Designing a minibinder for a DUF4826 family protein

The binder covers a helical surface on a DUF4826 family protein from Aliikangiella, where greasy and aromatic side chains lie among polar and charged ones. Every structure and effect described here is computational: a prediction, not an assay, decides each outcome.

Target sequence, possibly one domain of the protein: MSQQAQAEALSQEEAEAKIKRWNQEEFVKIQKFCQSQGVQIKGLKQNMCQCLPPVIGVWYIQSATKGEDYWVISGDFPTDLANASVAKNAREALRYFSMSWQIKAANLEDALAEGKIQLNDKETQQKFAKDLVEKAEKLYVISHDEKLWAQVGLKLS

Starting binder, 67 residues: EIKDKFKISKKQIVRIFKRYAKLTAKSSGDDSSEAEKLIKKLARKFAKGKSVDEAIDVMFELLDELS

Computed backbone of the complex, before any changes:
Amino acid sequence: MSQQAQAEALSQEEAEAKIKRWNQEEFVKIQKFCQSQGVQIKGLKQNMCQCLPPVIGVWYIQSATKGEDYWVISGDFPTDLANASVAKNAREALRYFSMSWQIKAANLEDALAEGKIQLNDKETQQKFAKDLVEKAEKLYVISHDEKLWAQVGLKLS
Amino acid sequence: EIKDKFKISKKQIVRIFKRYAKLTAKSSGDDSSEAEKLIKKLARKFAKGKSVDEAIDVMFELLDELS
Repeated sequence: MSQQAQAEALSQEEAEAKIKRWNQEEFVKIQKFCQSQGVQIKGLKQNMCQCLPPVIGVWYIQSATKGEDYWVISGDFPTDLANASVAKNAREALRYFSMSWQIKAANLEDALAEGKIQLNDKETQQKFAKDLVEKAEKLYVISHDEKLWAQVGLKLS
Repeated sequence: EIKDKFKISKKQIVRIFKRYAKLTAKSSGDDSSEAEKLIKKLARKFAKGKSVDEAIDVMFELLDELS
């Protein structure tokens, strides 16, 4: 094996190790989040998961409660989960989370406008709502990127 | 709760739709007047007394027309 071929093999091995580390760290993060929501992860359906390290992970998890599966989103986005029934695939799950976050932001925006938020929390909640809208818009763009999803054959229905 | 269906008003749906219609029009280079036409179409469907769930479905159908 030439010196250049050895260097390329080591660089590829290093890149694969970084991806594996990211996946492990993200999995620990989603386990902690799910546990805080009363969901214990027992398994993953790997063929349902779609990850784009280091940006986003869309996980299909099987919980300790029989028949209760969930979509989980993580990465450079708020960690969140939803019943498996909300989406048939990872692409549709992203669209669902995009809408879910827009709704949460709209409810918070309305509460702020109606004066239902304590004044000492108002600035923090305004920033949270703005950030949530921005993240939801990014998810919408990702979920509608036909070039990205054509590579894995997933469609929006 | 993790099992809750969306709880949202029609006014909130219109606000969300406007965001996505403008975002879609900007990214695809479509005229913003086309997004305004779709917003008016959504408002007319709400006037026909559609449920919130139906309005969400209509929103996605209209956004797909922009793409």

The binder meets this surface with its opening loop and its first and third helices. Each variant is compared with the parent, meaning the best design so far. All mutations are in the binder.

1. Could Tyr20His with Met59Ala boost binding to the target? No, it is predicted to reduce binding. In the parent, Tyr20 on the first helix hydrogen-bonds to the target's Ser98 and Gln102 and rests against Glu137 and Tyr140, while Met59 on the third helix touches target Met99. Both replacements are smaller and may leave gaps, but the variant cannot be placed reliably, so its contacts are unknown.

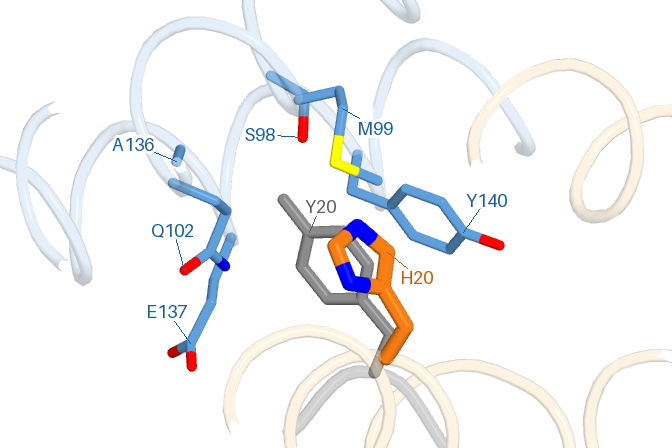
Tyr20His near target Ser98, Gln102 and Tyr140, with the old side chain gray, the new one orange and target residues blue. Throughout, dashed lines are the polar contacts of just the one model drawn; the description keeps to bonds found in a majority of the models.

2. Is the variant with Ile8Val and Ile16Asn worse at binding than the parent? Yes, it is predicted to be worse. Loop residue Ile8 leans on target Ile103, and Ile16 in the first helix sits against Met99, Gln102 and Ile103. No dependable binding position emerges. Valine only trims a carbon, whereas asparagine brings a polar amide into largely greasy surroundings, plausibly the greater disturbance.

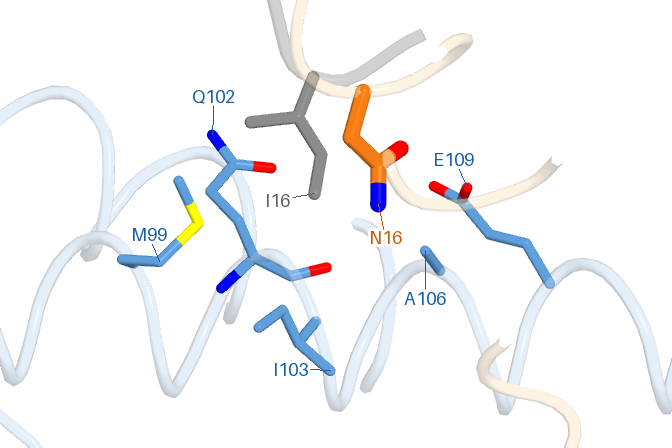
Ile16Asn, laid onto the parent's pose, near target Met99, Gln102 and Ile103.

3. Would Gln12Met with Met59Lys compromise the binder's hold? Yes, the hold is expected to loosen. Gln12, on the first helix, touches target Ala106 and hydrogen-bonds to Asn107 and Asp110, bonds that methionine cannot reproduce. Lys59 puts a charge where methionine meets target Met99. Either could hurt, and the modelled complex is too uncertain to tell which.

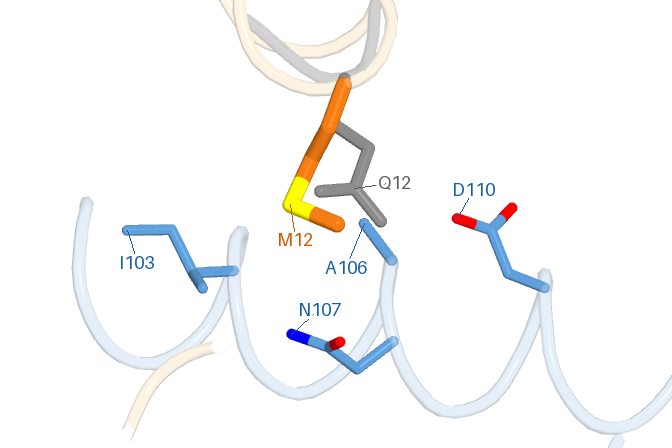
Gln12Met near target Ala106, Asn107 and Asp110.

4. With Tyr20Val and Leu63Trp, does the binder become less sticky? Yes, it is expected to be less sticky. Both original residues touch target Tyr140, Leu63 from the third helix. Valine gives up a ring and a hydroxyl, while tryptophan demands much more room than leucine. The variant finds no convincing fit, and this pair alone cannot separate the two effects.

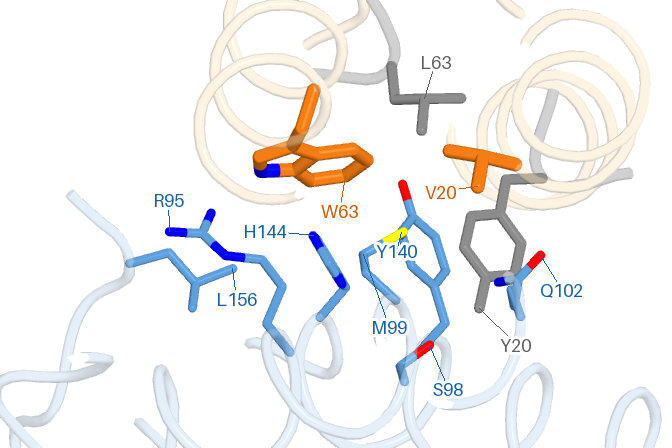
Tyr20Val and Leu63Trp near target Ser98, Met99, Gln102 and Tyr140.

5. Could Lys7Val with Tyr20Val strengthen binding? No, predicted binding stays about level, and the parent is kept. Loop position 7 only grazes target Asn107 with either residue. Val20 loses the hydrogen bonds to Ser98 and Gln102 but nestles against Met99 and Tyr140, while the binder's Gln12, Ile16 and Leu23 gain packing. Greasy contact seems able to stand in for those bonds, which casts suspicion on Leu63Trp in the previous variant.

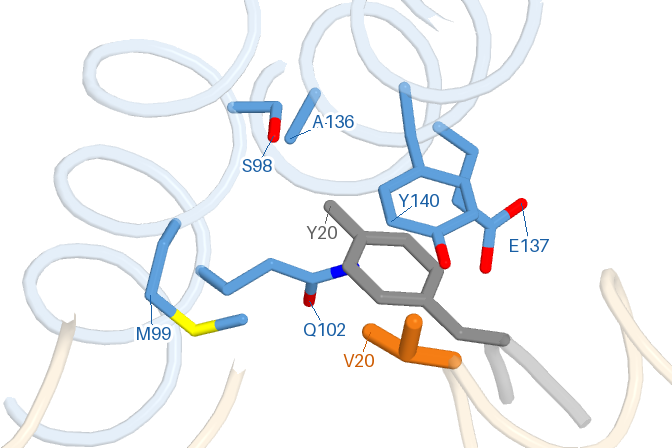
Tyr20Val near target Ser98, Met99, Gln102 and Tyr140.

6. Does the variant with Ile8Val and Phe60Asn bind worse than the parent? No, it is predicted to bind better, and it becomes the parent. Val8 still touches target Ile103, and Asn60, on the third helix, keeps phenylalanine's contacts with Arg95 and Met99. The binder's Asp64 gains a salt bridge to Arg95, though Ile16 loses touch with Met99. That bridge may help, but neither mutation can be credited alone. Since Val8 is tolerated here, Ile16Asn looks like the liability in variant 2.

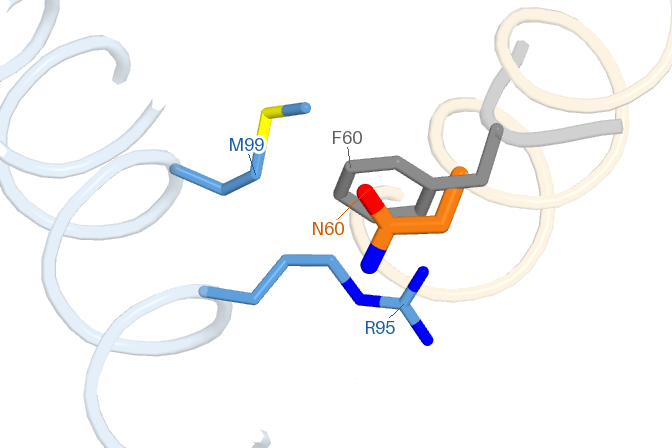
Phe60Asn near target Arg95 and Met99.

7. Would Arg15Lys with Asp53Tyr weaken the hold? Unlikely; the modelled hold stays about the same, so neither is kept. Arg15, on the first helix, pairs with target Glu109 and Asp110 and hydrogen-bonds to the Ala106 backbone, whereas lysine keeps only Glu109. On the third helix, Tyr53 trades a hydrogen bond to target Tyr96 for packing against Tyr96 and Val86. The binder's first two residues also gain contacts, so losses and gains may cancel.

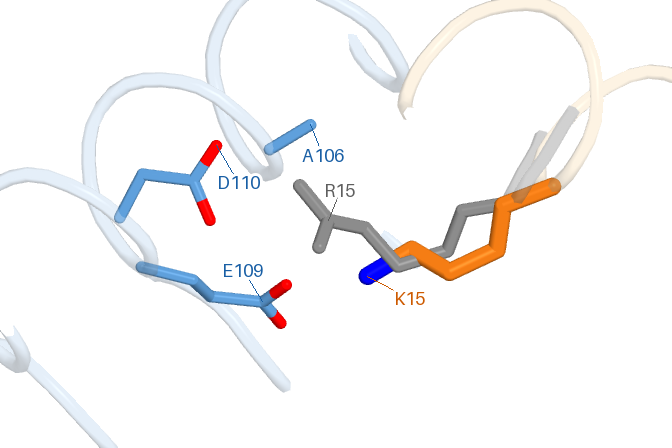
Arg15Lys near target Ala106, Glu109 and Asp110.

8. Do Ile16Met and Ile56Phe make the binder less sticky? Yes, it is predicted to be far less sticky. In the parent, Ile16 touches target Gln102 and Ile103, and Ile56 on the third helix fits among Tyr96, Met99, Ser100 and Ile103. The variant has no trustworthy placement. Both replacements remain hydrophobic, so shape is the likelier problem: a longer chain or a rigid ring may not fit where compact isoleucine does.

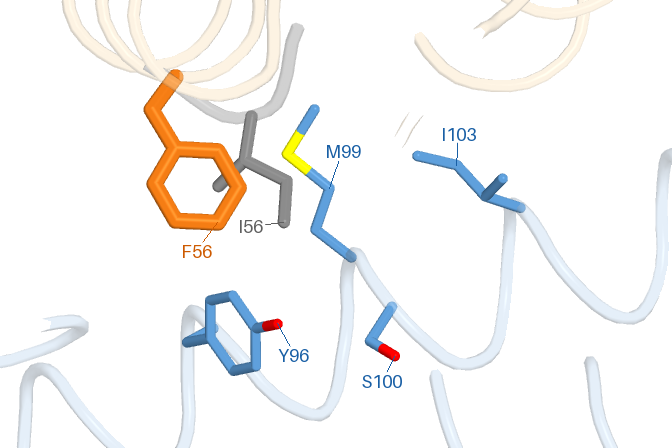
Ile56Phe near target Tyr96, Met99, Ser100 and Ile103.

9. Could Arg19Lys with Leu23Ile, both on the first helix, boost binding? Yes, it is predicted to, and this variant becomes the parent. Arg19 contacts target Gln102, Glu109 and Val133, whereas Lys19 forms a salt bridge with Glu137. Position 23 moves its packing from Glu137 to Tyr140. Elsewhere, the binder's Ile13 reaches Ile103 and Asn60 hydrogen-bonds to Arg95, while Arg15 loses its polar contacts. The new packing may outweigh those losses, though each mutation's share is unknown.

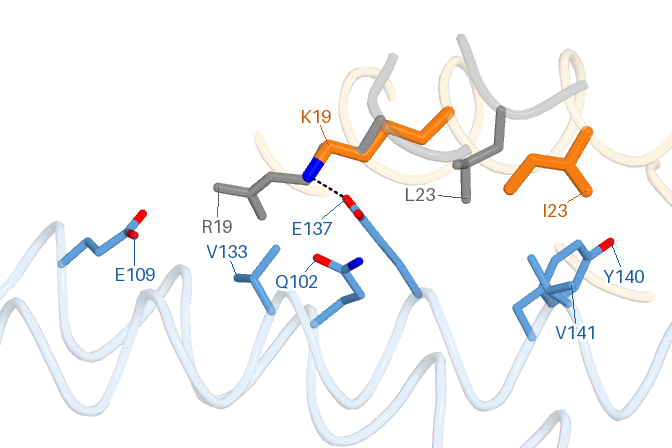
Arg19Lys and Leu23Ile near target Glu109, Glu137 and Tyr140.

10. Is the variant with Asn60Trp and Asp64Glu a weaker binder than the parent? No, it is computed to be stronger, and both mutations carry forward. Trp60 gives up the hydrogen bond to target Arg95 but spans Arg95, Met99 and Tyr140. Glu64 makes no lasting contact, so the salt bridge to Arg95 goes. The binder shifts: its Phe6 settles on Tyr96 and Ile103, and its Lys7 backbone bonds to Asn107, while Ile13, Lys19 and Tyr20 each lose a contact. The broad tryptophan ring plausibly supports this new seating.

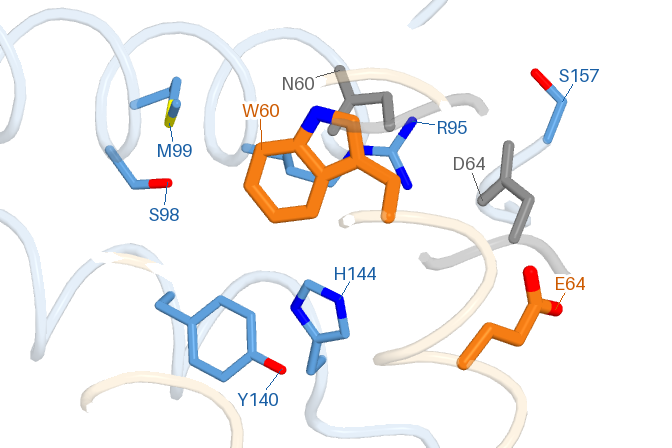
Asn60Trp and Asp64Glu near target Arg95, Met99 and Tyr140.

11. Would Ile23Val with Leu63Ile compromise the hold? Yes, the predicted hold is far weaker. Ile23 and Leu63 both press on target Tyr140, and Ile23 also touches Glu137. Valine shortens one side chain, and isoleucine moves the other's branch toward the backbone. No reliable complex is predicted, suggesting that packing around Tyr140 is sensitive to small changes in shape.

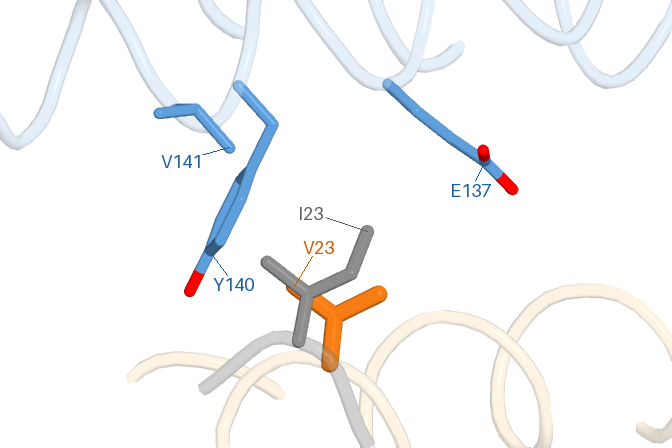
Ile23Val near target Glu137, Tyr140 and Val141.

12. With Ile23Thr and Leu63Arg, does the binder lose stickiness? Yes, the expected loss is large. The same two greasy contacts with target Tyr140 now give way to a small polar residue and a long charged one, and again the binder's position is unresolved. Poorer cover for the ring is a reasonable explanation, though either mutation could be responsible.

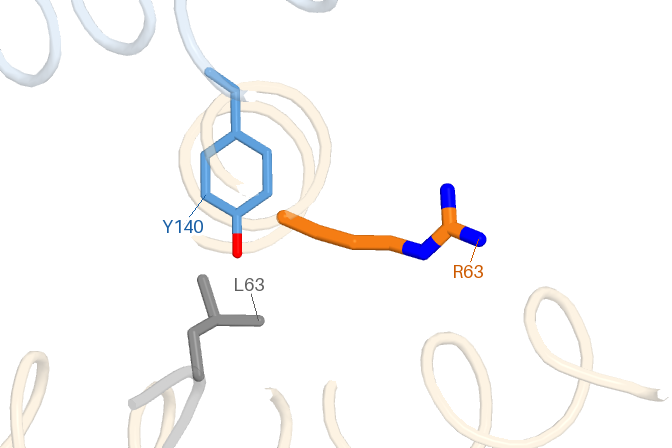
Leu63Arg, laid onto the parent's pose, near target Tyr140.

13. Could Asp53Asn with Ser67Asn improve binding? No, it is expected to reduce binding. Position 53 now has no stable target contact with either residue, and Asn67, at the binder's tail, merely brushes target His144. The binder's Glu64 comes close to target Glu146, so repulsion between like charges may contribute, but the mutated residues' own contacts explain little.

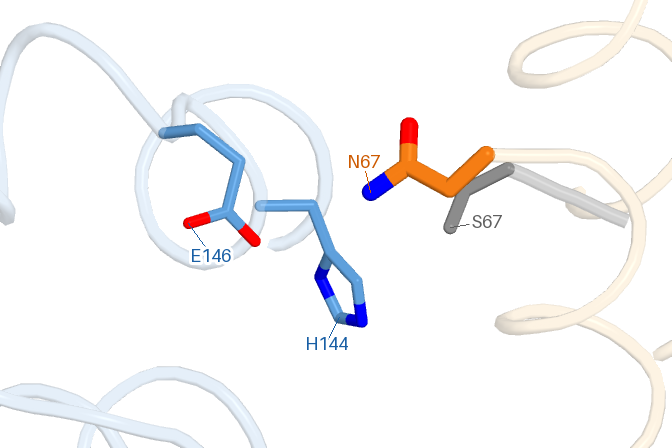
Ser67Asn near target His144 and Glu146.

14. Is the variant with Gln12Arg and Trp60Asn worse at binding than the parent? Yes, it is predicted to be far worse. Arg12 replaces hydrogen bonds to target Asn107 and Asp110 with salt bridges to Glu109 and Asp110. Asn60 regains its bond to Arg95 but does not reach Tyr140. The binder shifts, recovering the Ile13, Lys19 and Tyr20 contacts while losing those of Phe6 and Lys7. The added polar links apparently cannot replace the lost packing.

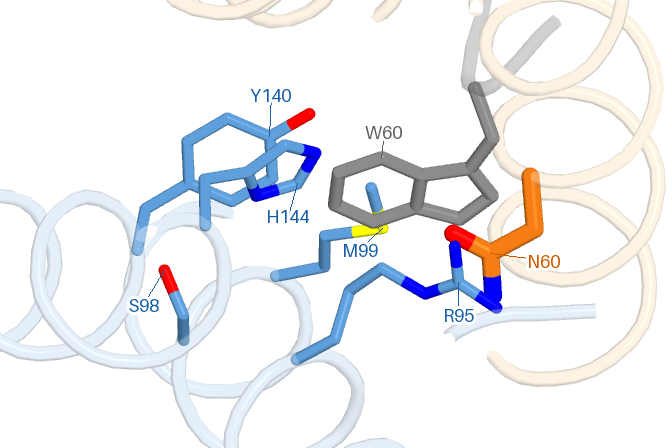
Trp60Asn near target Arg95, Met99 and Tyr140.

15. Would Trp60Asn with Ser67Asn loosen the hold? Yes, the computed hold loosens by a large margin. Position 67 stays clear of the target, while Asn60 again trades Tyr140 packing for a bond to Arg95. The binder shifts, and its Phe6 and Lys7 lose their contacts once more. Seeing this with two different partner mutations points to Trp60 as a support for the parent's seating, although Ser67Asn may add its own cost.

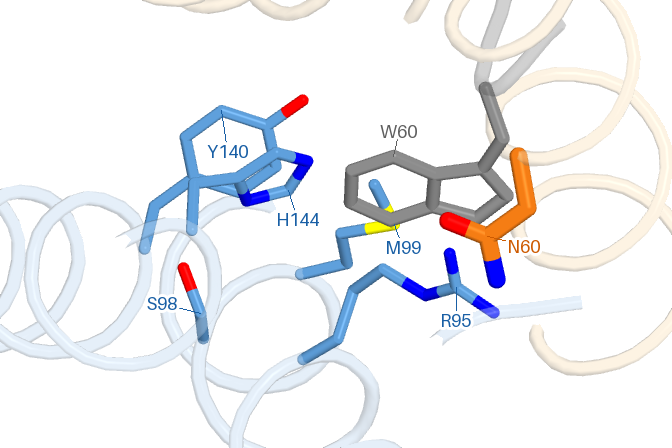
Trp60Asn beside target Arg95, Ser98, Met99 and Tyr140.

16. Do Lys7Gly and Ser67Asn leave the binder less sticky? Yes, it is predicted to be far less sticky. Gly7 keeps the backbone hydrogen bond to target Asn107, and position 67 makes no persistent contact before or after, so the contacts do not explain the drop. Glycine might make the loop too flexible, but Ser67Asn also appears in two other losing variants.

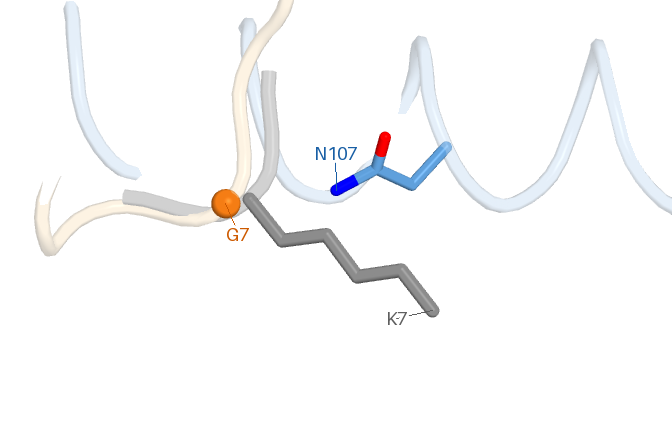
Lys7Gly near target Asn107.

The best design is variant 10, predicted to bind far better than the start and with a confidently modelled interface. Relative to the start, it carries Ile8Val, Arg19Lys, Leu23Ile, Phe60Trp and Asp64Glu.

Final binder: EIKDKFKVSKKQIVRIFKKYAKITAKSSGDDSSEAEKLIKKLARKFAKGKSVDEAIDVMWELLEELS

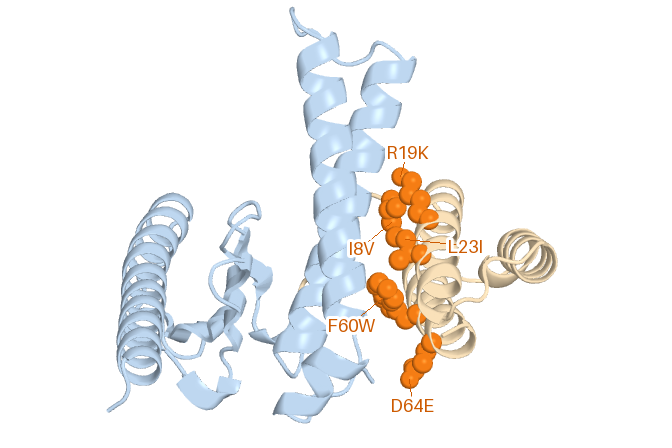
The final complex, with the target pale blue, the binder pale orange and side chains that differ from the start as orange spheres.

The predictions favor well-fitted hydrophobic cover for the target's Met99, Ile103 and Tyr140. The best-supported choice is a large tryptophan at binder position 60, spanning Arg95, Met99 and Tyr140. Binder Ile23 and Leu63 also flank Tyr140, Ile16, Ile56 and Met59 cover Met99, and Phe6 and Val8 cover Ile103. Position 20 accepts tyrosine or, in the one setting where it holds level, valine.

Around this core, the favored design places a neutral hydrogen-bonding Gln12 by the target's Asn107 and Asp110, a positive Arg15 by Glu109 and Asp110, and the Lys7 backbone by Asn107. The predictions discourage trading core packing for polar contacts, putting polar or charged residues at 16, 23, 59 or 63, and reshaping the side chains at 56 or 63. Gly7 and Asn67 also appear only in losing variants. Because every mutation comes paired with another, these warnings are firmer for the combinations than for any single residue.